Engineer: The target is the periplasmic divalent cation tolerance protein CutA from Sphingomonadales: MGRTCAGTARVSDNGAALIWCPFPDVESAKAAAQVLLEERLVACANIAPAMTSVFRYKDKVQSATEAGALFKTTGALLDAAIERLAALHPYDTPAISGWHADSAPQTTVGWLHDETVGGD

The starting nanobody, numbered sequentially, is: EVQLVESGGGLVQPGGSLRLSCAASGVTFPTLLMGWFRQAPGKGREFVATHLSGKYLERTNYADSVKGRFTISRDNAGNSVYLQMNSLRAEDTAVYYCLFLLVDRSNNDRLYHYWGQGTQVTVSS

Here is the predicted structure of the unmutated complex.
């Protein structure tokens, strides 16, 4: 990869991670967020209360109104949070996607660590 | 009660190697995640490596700063985790902590976390 090896990791470059997942409604998203926050697997959840989801199902394009949740955590806890979310989610096969942020301010990464298991 | 004990730290010259071990005792729930974090003087604790063995995912992750030099591994019983550290640099000087996440499958997969006490790694010529 073309990135230089000169930098010791900037905390922002290696520390933040995000998870996006649709939910049937705001209340189910809040319920999952409550558990993840209590277990300190995520630092917060941003919930969009109404979104139009468009998808293929049984060879047809369909739509539905859903809530979307963006969870914020650390790179170290990303997969553990996804694992827990899959167990909590009301859908049988929830569309959970997670990724590492390429960069974030050091104060953001510090806050994510402070509010989750990794910062103990 | 669950206790984690790290060992294997010490003083090593740049370019050298160390192998850290973390042994868990009192474990009564399956282990979901084992990991290594480190804390240098005056800095926050930072992620080094994790291995997750979950119902839905199995994944090993490394911090960019250690990829290719460090390798996390575990024993078959899942009560010990190791960190092989090669090509050590002064920047790797820190107290290294192990982390376990245990899952109580009889209680809606509730997670509990435990930290070890830390082991010092010093890389100096």

Analyst: All structures and binding effects here are computed predictions, not measurements.

Engineer: What does K55R/Y56S in the binder's CDR2 do?

Analyst: It ranks far lower than the starting design. Both original residues make backbone hydrogen bonds with target E83, and Y56 lies against target E83, A86 and A87. The variant has no reliable placement. Losing the aromatic ring may uncover that helical patch, but neither change is isolated.

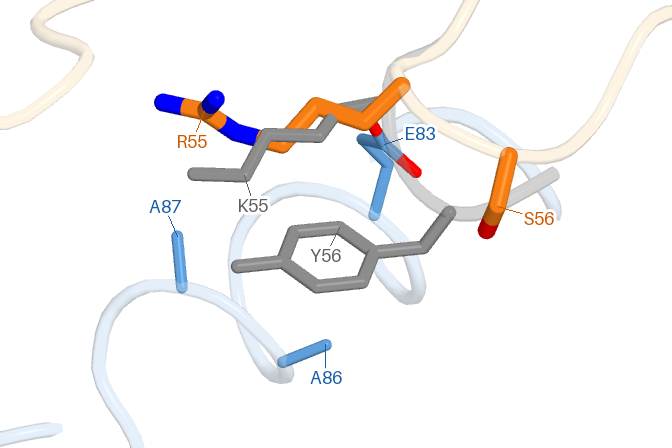
K55R/Y56S beside target E83, A86 and A87, with old side chains gray, new ones orange and target residues blue. Each close-up shows one of several predicted models, with close polar atoms joined by dashes; the text follows the consensus of the predictions, so the two can differ.

Engineer: And K55R paired with its neighbor, as G54E/K55R?

Analyst: This is predicted to bind far worse, with no dependable docking. Binder G54 only grazes target E83, so a glutamate there could bring crowding and charge repulsion. K55R could also be responsible.

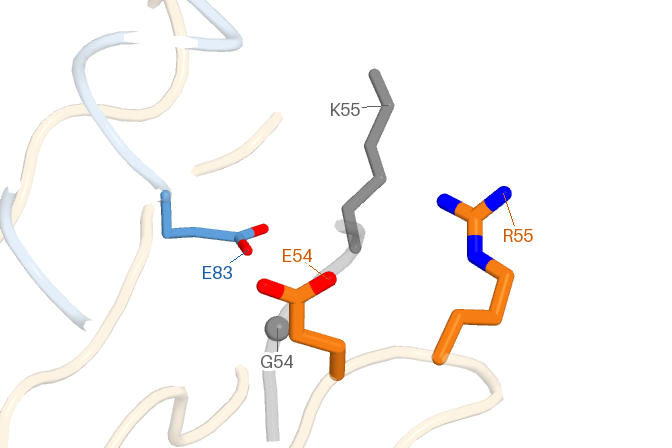
G54E/K55R near target E83, overlaid on the earlier pose.

Engineer: What about L101H in CDR3?

Analyst: It ranks far worse. The leucine sits at the edge of contact with target L41, A80 and V117, all nonpolar. The histidine variant finds no convincing pose, perhaps because its polar ring suits those surroundings poorly.

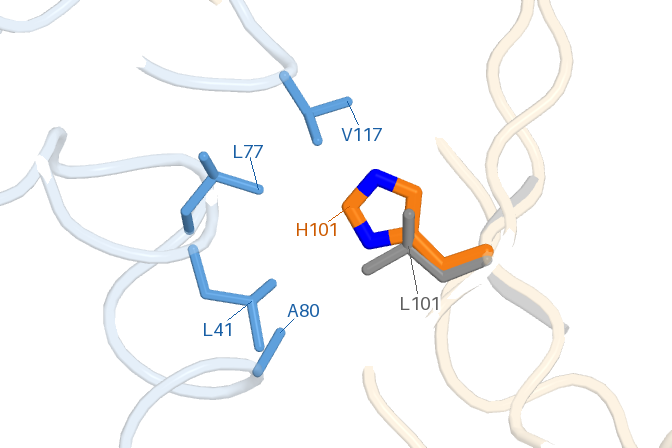
L101H near target L41, L77, A80 and V117, overlaid on the earlier pose.

Engineer: How does G54R fare alone?

Analyst: It is predicted to impair binding severely, and its placement is uncertain. Arginine might have complemented nearby target E83, so the result suggests that this turn needs glycine's small size or backbone freedom.

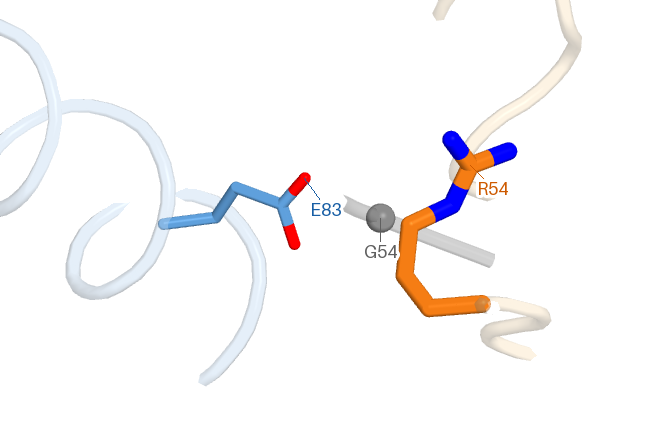
G54R beside target E83.

Engineer: What happens with L32M in CDR1?

Analyst: The variant ranks higher and becomes the incumbent. Leucine rests against target E83, while methionine reaches target A80 too. Its longer, flexible chain probably follows the helix surface better. Farther away, binder D64 gains a backbone hydrogen bond with target D13.

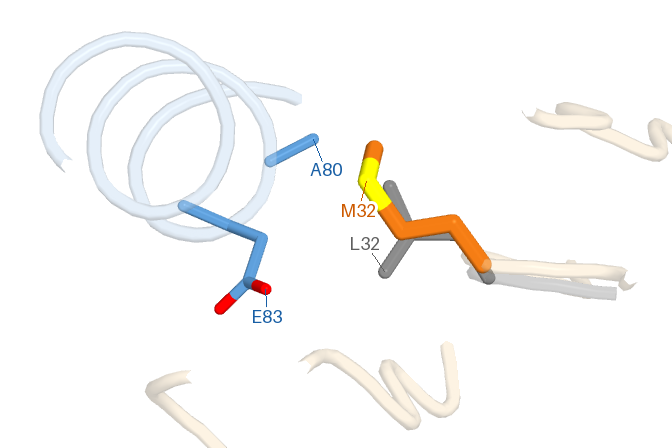
L32M beside target A80 and E83.

Engineer: With M32 in place, what does L101F do?

Analyst: It is predicted to be harmless, ranking about level, so the incumbent stays. Leucine skims target L41 and A80, whereas phenylalanine presses against target L41 and V117. Binder W115 loses contact with target G118, which may offset the closer packing.

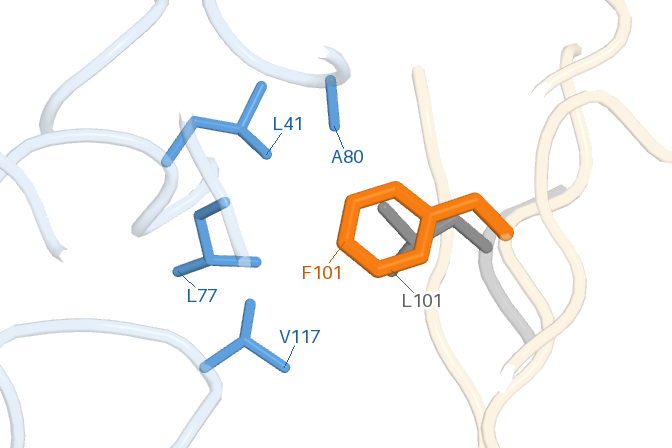
L101F among target L41, L77, A80 and V117.

Engineer: And L101D at the same position?

Analyst: That ranks far lower, without a credible binding arrangement. A carboxylate near target L41 and A80 would probably shed water with little in return. Together, the variants at binder position 101 suggest that hydrophobicity matters more than exact shape.

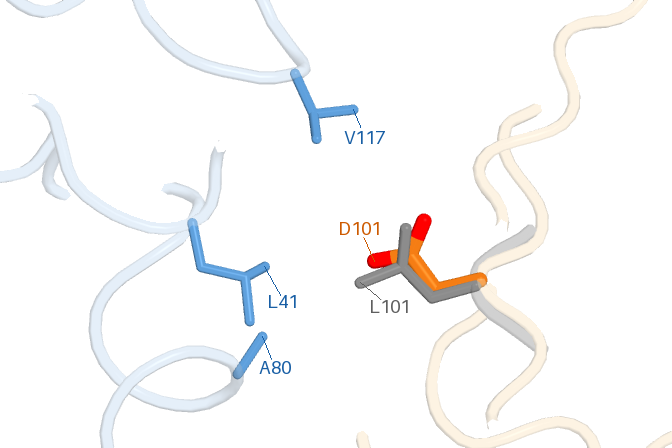
L101D near target L41, A80 and V117, overlaid on the earlier pose.

Engineer: What about T50L/R110W, in CDR2 and CDR3?

Analyst: The pair is predicted to improve binding, and both changes carry forward. Threonine only brushes target A76, while leucine settles against it. Arginine has marginal contact with target E39 and R84, while tryptophan lies on target V35. Added nonpolar contact is a plausible reason, though neither change can take the credit alone.

The surroundings shift too. Binder L33 takes over target A80 from M32, binder F37 trades target A76 for V117, and binder H113 leaves V117. Binder Y62 gains a backbone hydrogen bond with target N14.

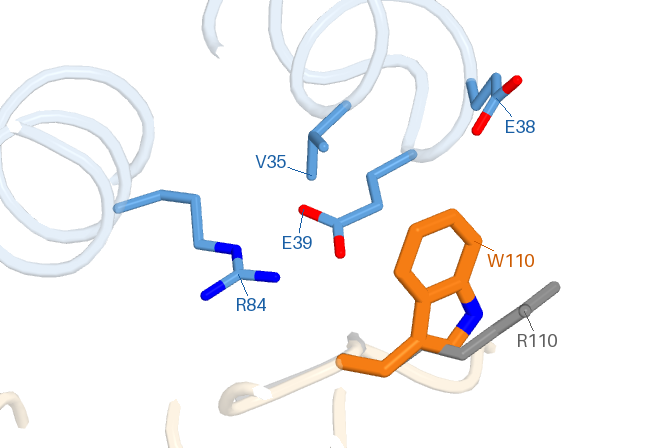
R110W near target V35, E38, E39 and R84.

Engineer: Next door in CDR3, how does L111H do?

Analyst: It ranks worse than the incumbent. Leucine fits against target E39, L41 and R84, with a backbone hydrogen bond to E39. Histidine keeps the E39 and R84 contacts and adds a hydrogen bond to R84, but loses L41. The polar gain apparently does not replace the hydrophobic fit.

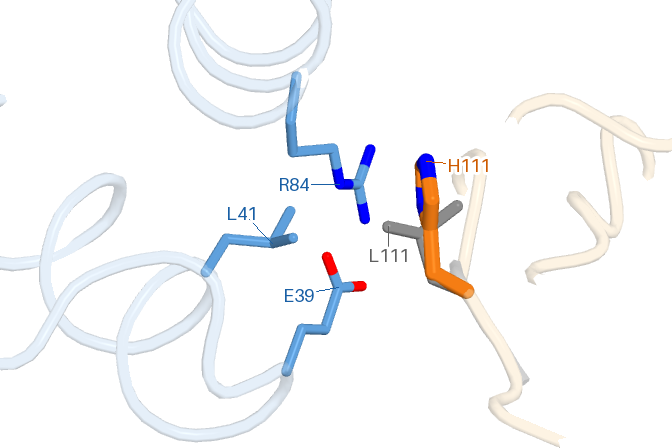
L111H beside target E39, L41 and R84.

Engineer: What does H113G do in the binder's CDR3?

Analyst: The change is predicted to be harmful. Histidine leans on target E39 and hydrogen bonds to its backbone, while glycine holds no lasting contact. Binder L33 and F37 also lose their hold on target A80 and V117, respectively. A new salt bridge between binder R45 and target D120 seems insufficient compensation.

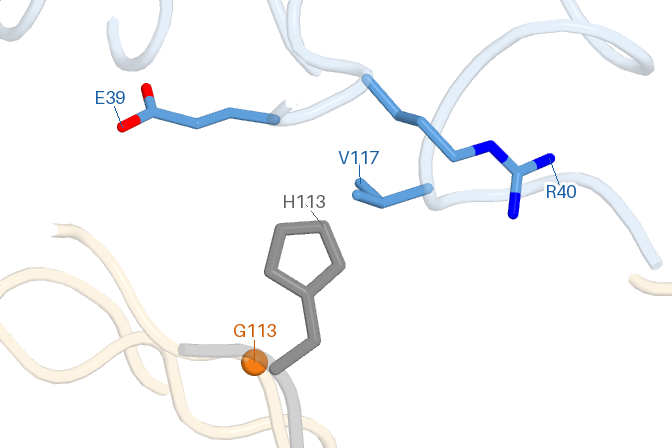
H113G near target E39, R40 and V117.

Engineer: And the combination G54K/L111H?

Analyst: It ranks far worse, and the complex cannot be modeled reliably. Binder G54 borders target E83, and binder L111 covers target E39, L41 and R84. L111H alone has a milder effect, so lysine probably adds to the damage, consistent with the other replacements of G54.

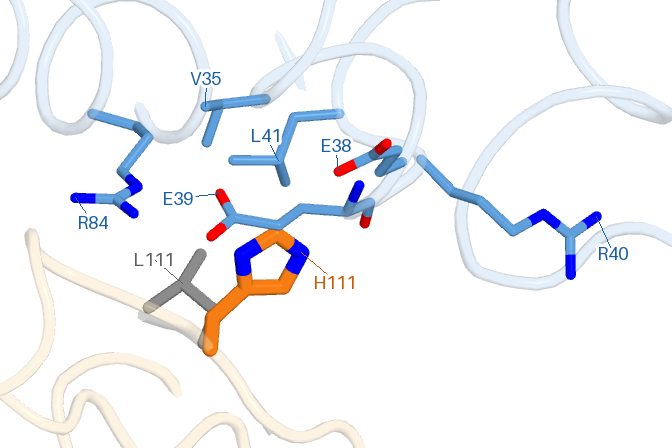
L111H near target E39, L41 and R84, overlaid on the earlier pose.

Engineer: How does L33A in CDR1 compare?

Analyst: It is predicted to bind better and becomes the incumbent. Leucine touches target A80, whereas alanine makes no steady contact. However, binder M32 regains target A80, binder W110 reaches target E39, and binder H113 returns to target V117. Binder L57 and L111 lose target I82 and L41, respectively. Removing bulk may let the neighboring loops settle more favorably.

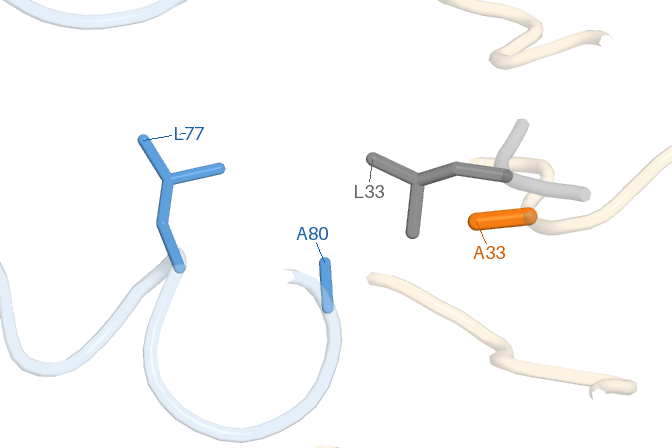
L33A near target L77 and A80.

Engineer: What about L50A in CDR2?

Analyst: The variant ranks far lower and has no trustworthy pose. In the incumbent, L50 only lightly meets target A76 and A80, so direct contacts do not explain the size of the drop. Alanine, smaller than either leucine or the original threonine, may leave a cavity beneath the binding loops.

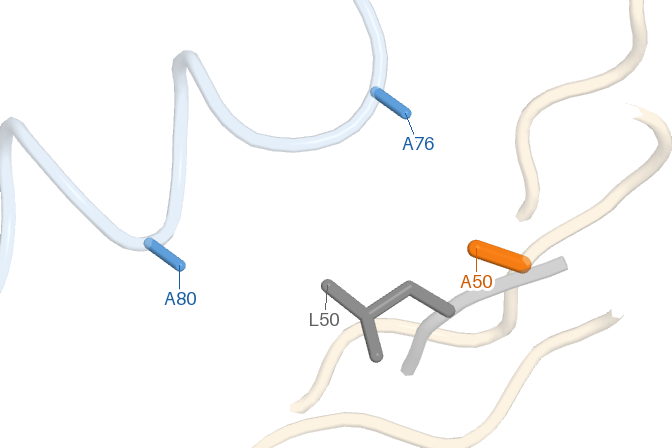
L50A near target A76 and A80.

Engineer: Back in CDR3, what does L111R do?

Analyst: It is predicted to bind worse. Leucine's packing against target E39 and R84 disappears, along with its backbone hydrogen bond to E39. Arginine finds no stable partner, and binder D64 and S65 lose their hydrogen bonds with target D13. As with histidine, a polar side chain seems a poorer fit, here possibly also repelled by target R84.

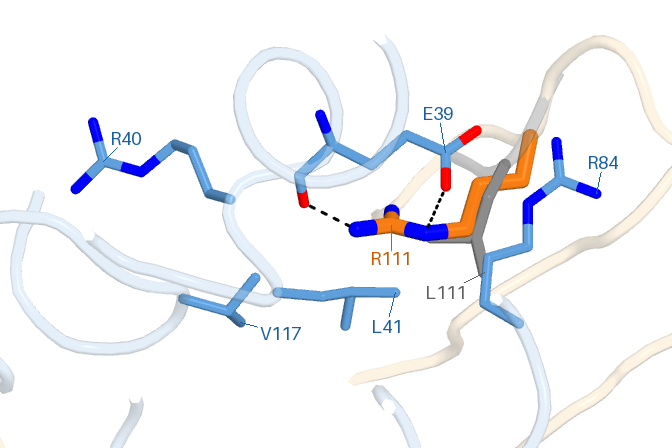
L111R near target E39, R40, L41, R84 and V117.

Engineer: And M32R/L57R, across CDR1 and CDR2?

Analyst: That ranks far worse, with no well-defined docking. Binder M32 covers target A80 and E83, while binder L57 lies along target D79 and makes a backbone hydrogen bond with E83. These acidic residues may offer packing surface more than an opening for positive charge, but the two effects cannot be separated.

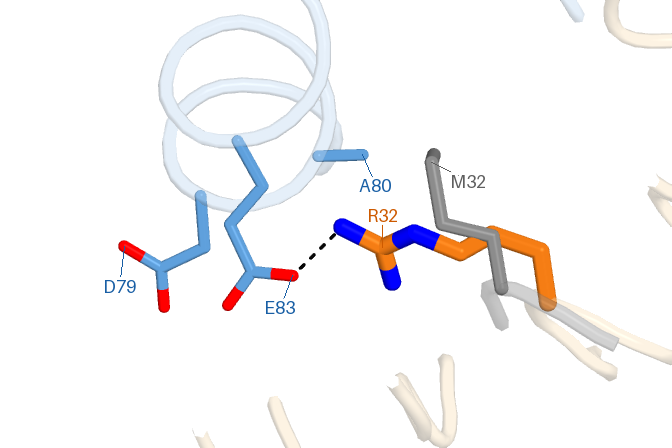
M32R/L57R beside target D79, A80 and E83.

Engineer: What does V103I in CDR3 do?

Analyst: It ranks about the same, so the incumbent stays. Valine just reaches target R84, and isoleucine's extra carbon brings closer packing, without a clear predicted benefit.

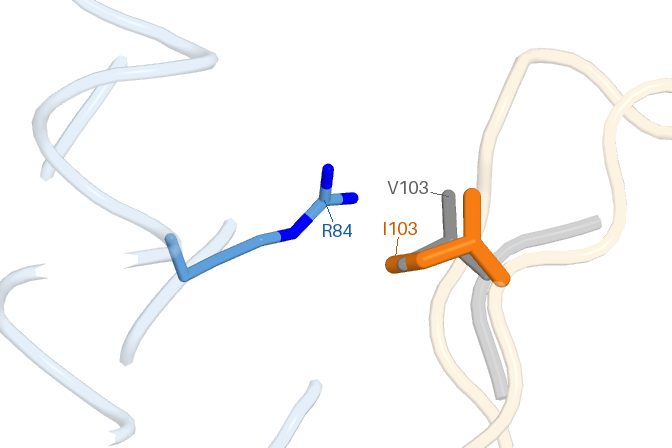
V103I beside target R84.

Engineer: Which design is best overall?

Analyst: The one carrying L32M/L33A/T50L/R110W ranks far higher than the start and has a confidently predicted interface: EVQLVESGGGLVQPGGSLRLSCAASGVTFPTMAMGWFRQAPGKGREFVALHLSGKYLERTNYADSVKGRFTISRDNAGNSVYLQMNSLRAEDTAVYYCLFLLVDRSNNDWLYHYWGQGTQVTVSS

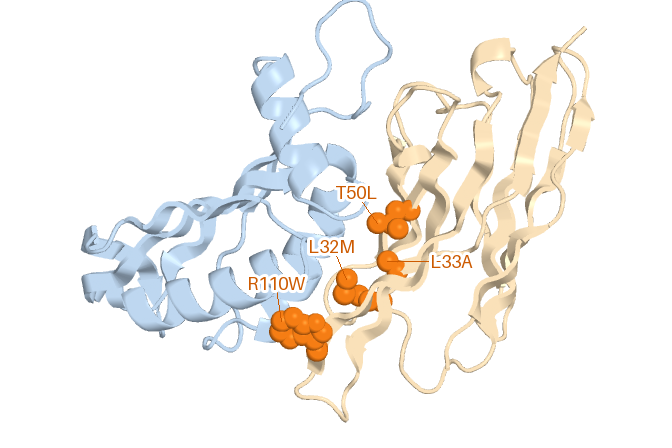
The final complex, with the target pale blue, the binder pale orange and side chains that differ from the start as orange spheres.

Engineer: What does this target want from a binder?

Analyst: The predictions favor nonpolar packing along the target's helix from A76 to A87, secured by polar contacts. Binder M32, L52, Y56 and L57 cover that surface, residues 55 to 57 make backbone hydrogen bonds with target E83, and binder R59 forms a salt bridge with target D79.

Around target V35, E38, E39 and R84, they favor leucine at binder position 111 and histidine at 113, plus tryptophan at 110, whose support comes jointly with leucine at 50. Binder L99 and W115 rest on target V117, and framework residues 62 to 65 engage target D13 and N14.

Residues with little direct contact matter too. The predictions favor glycine at binder position 54, a small side chain at 33, more bulk than alanine at 50 and a hydrophobic residue at 101. They disfavor polar replacements at 101 or 111, and adding arginine merely because an acidic target residue is nearby.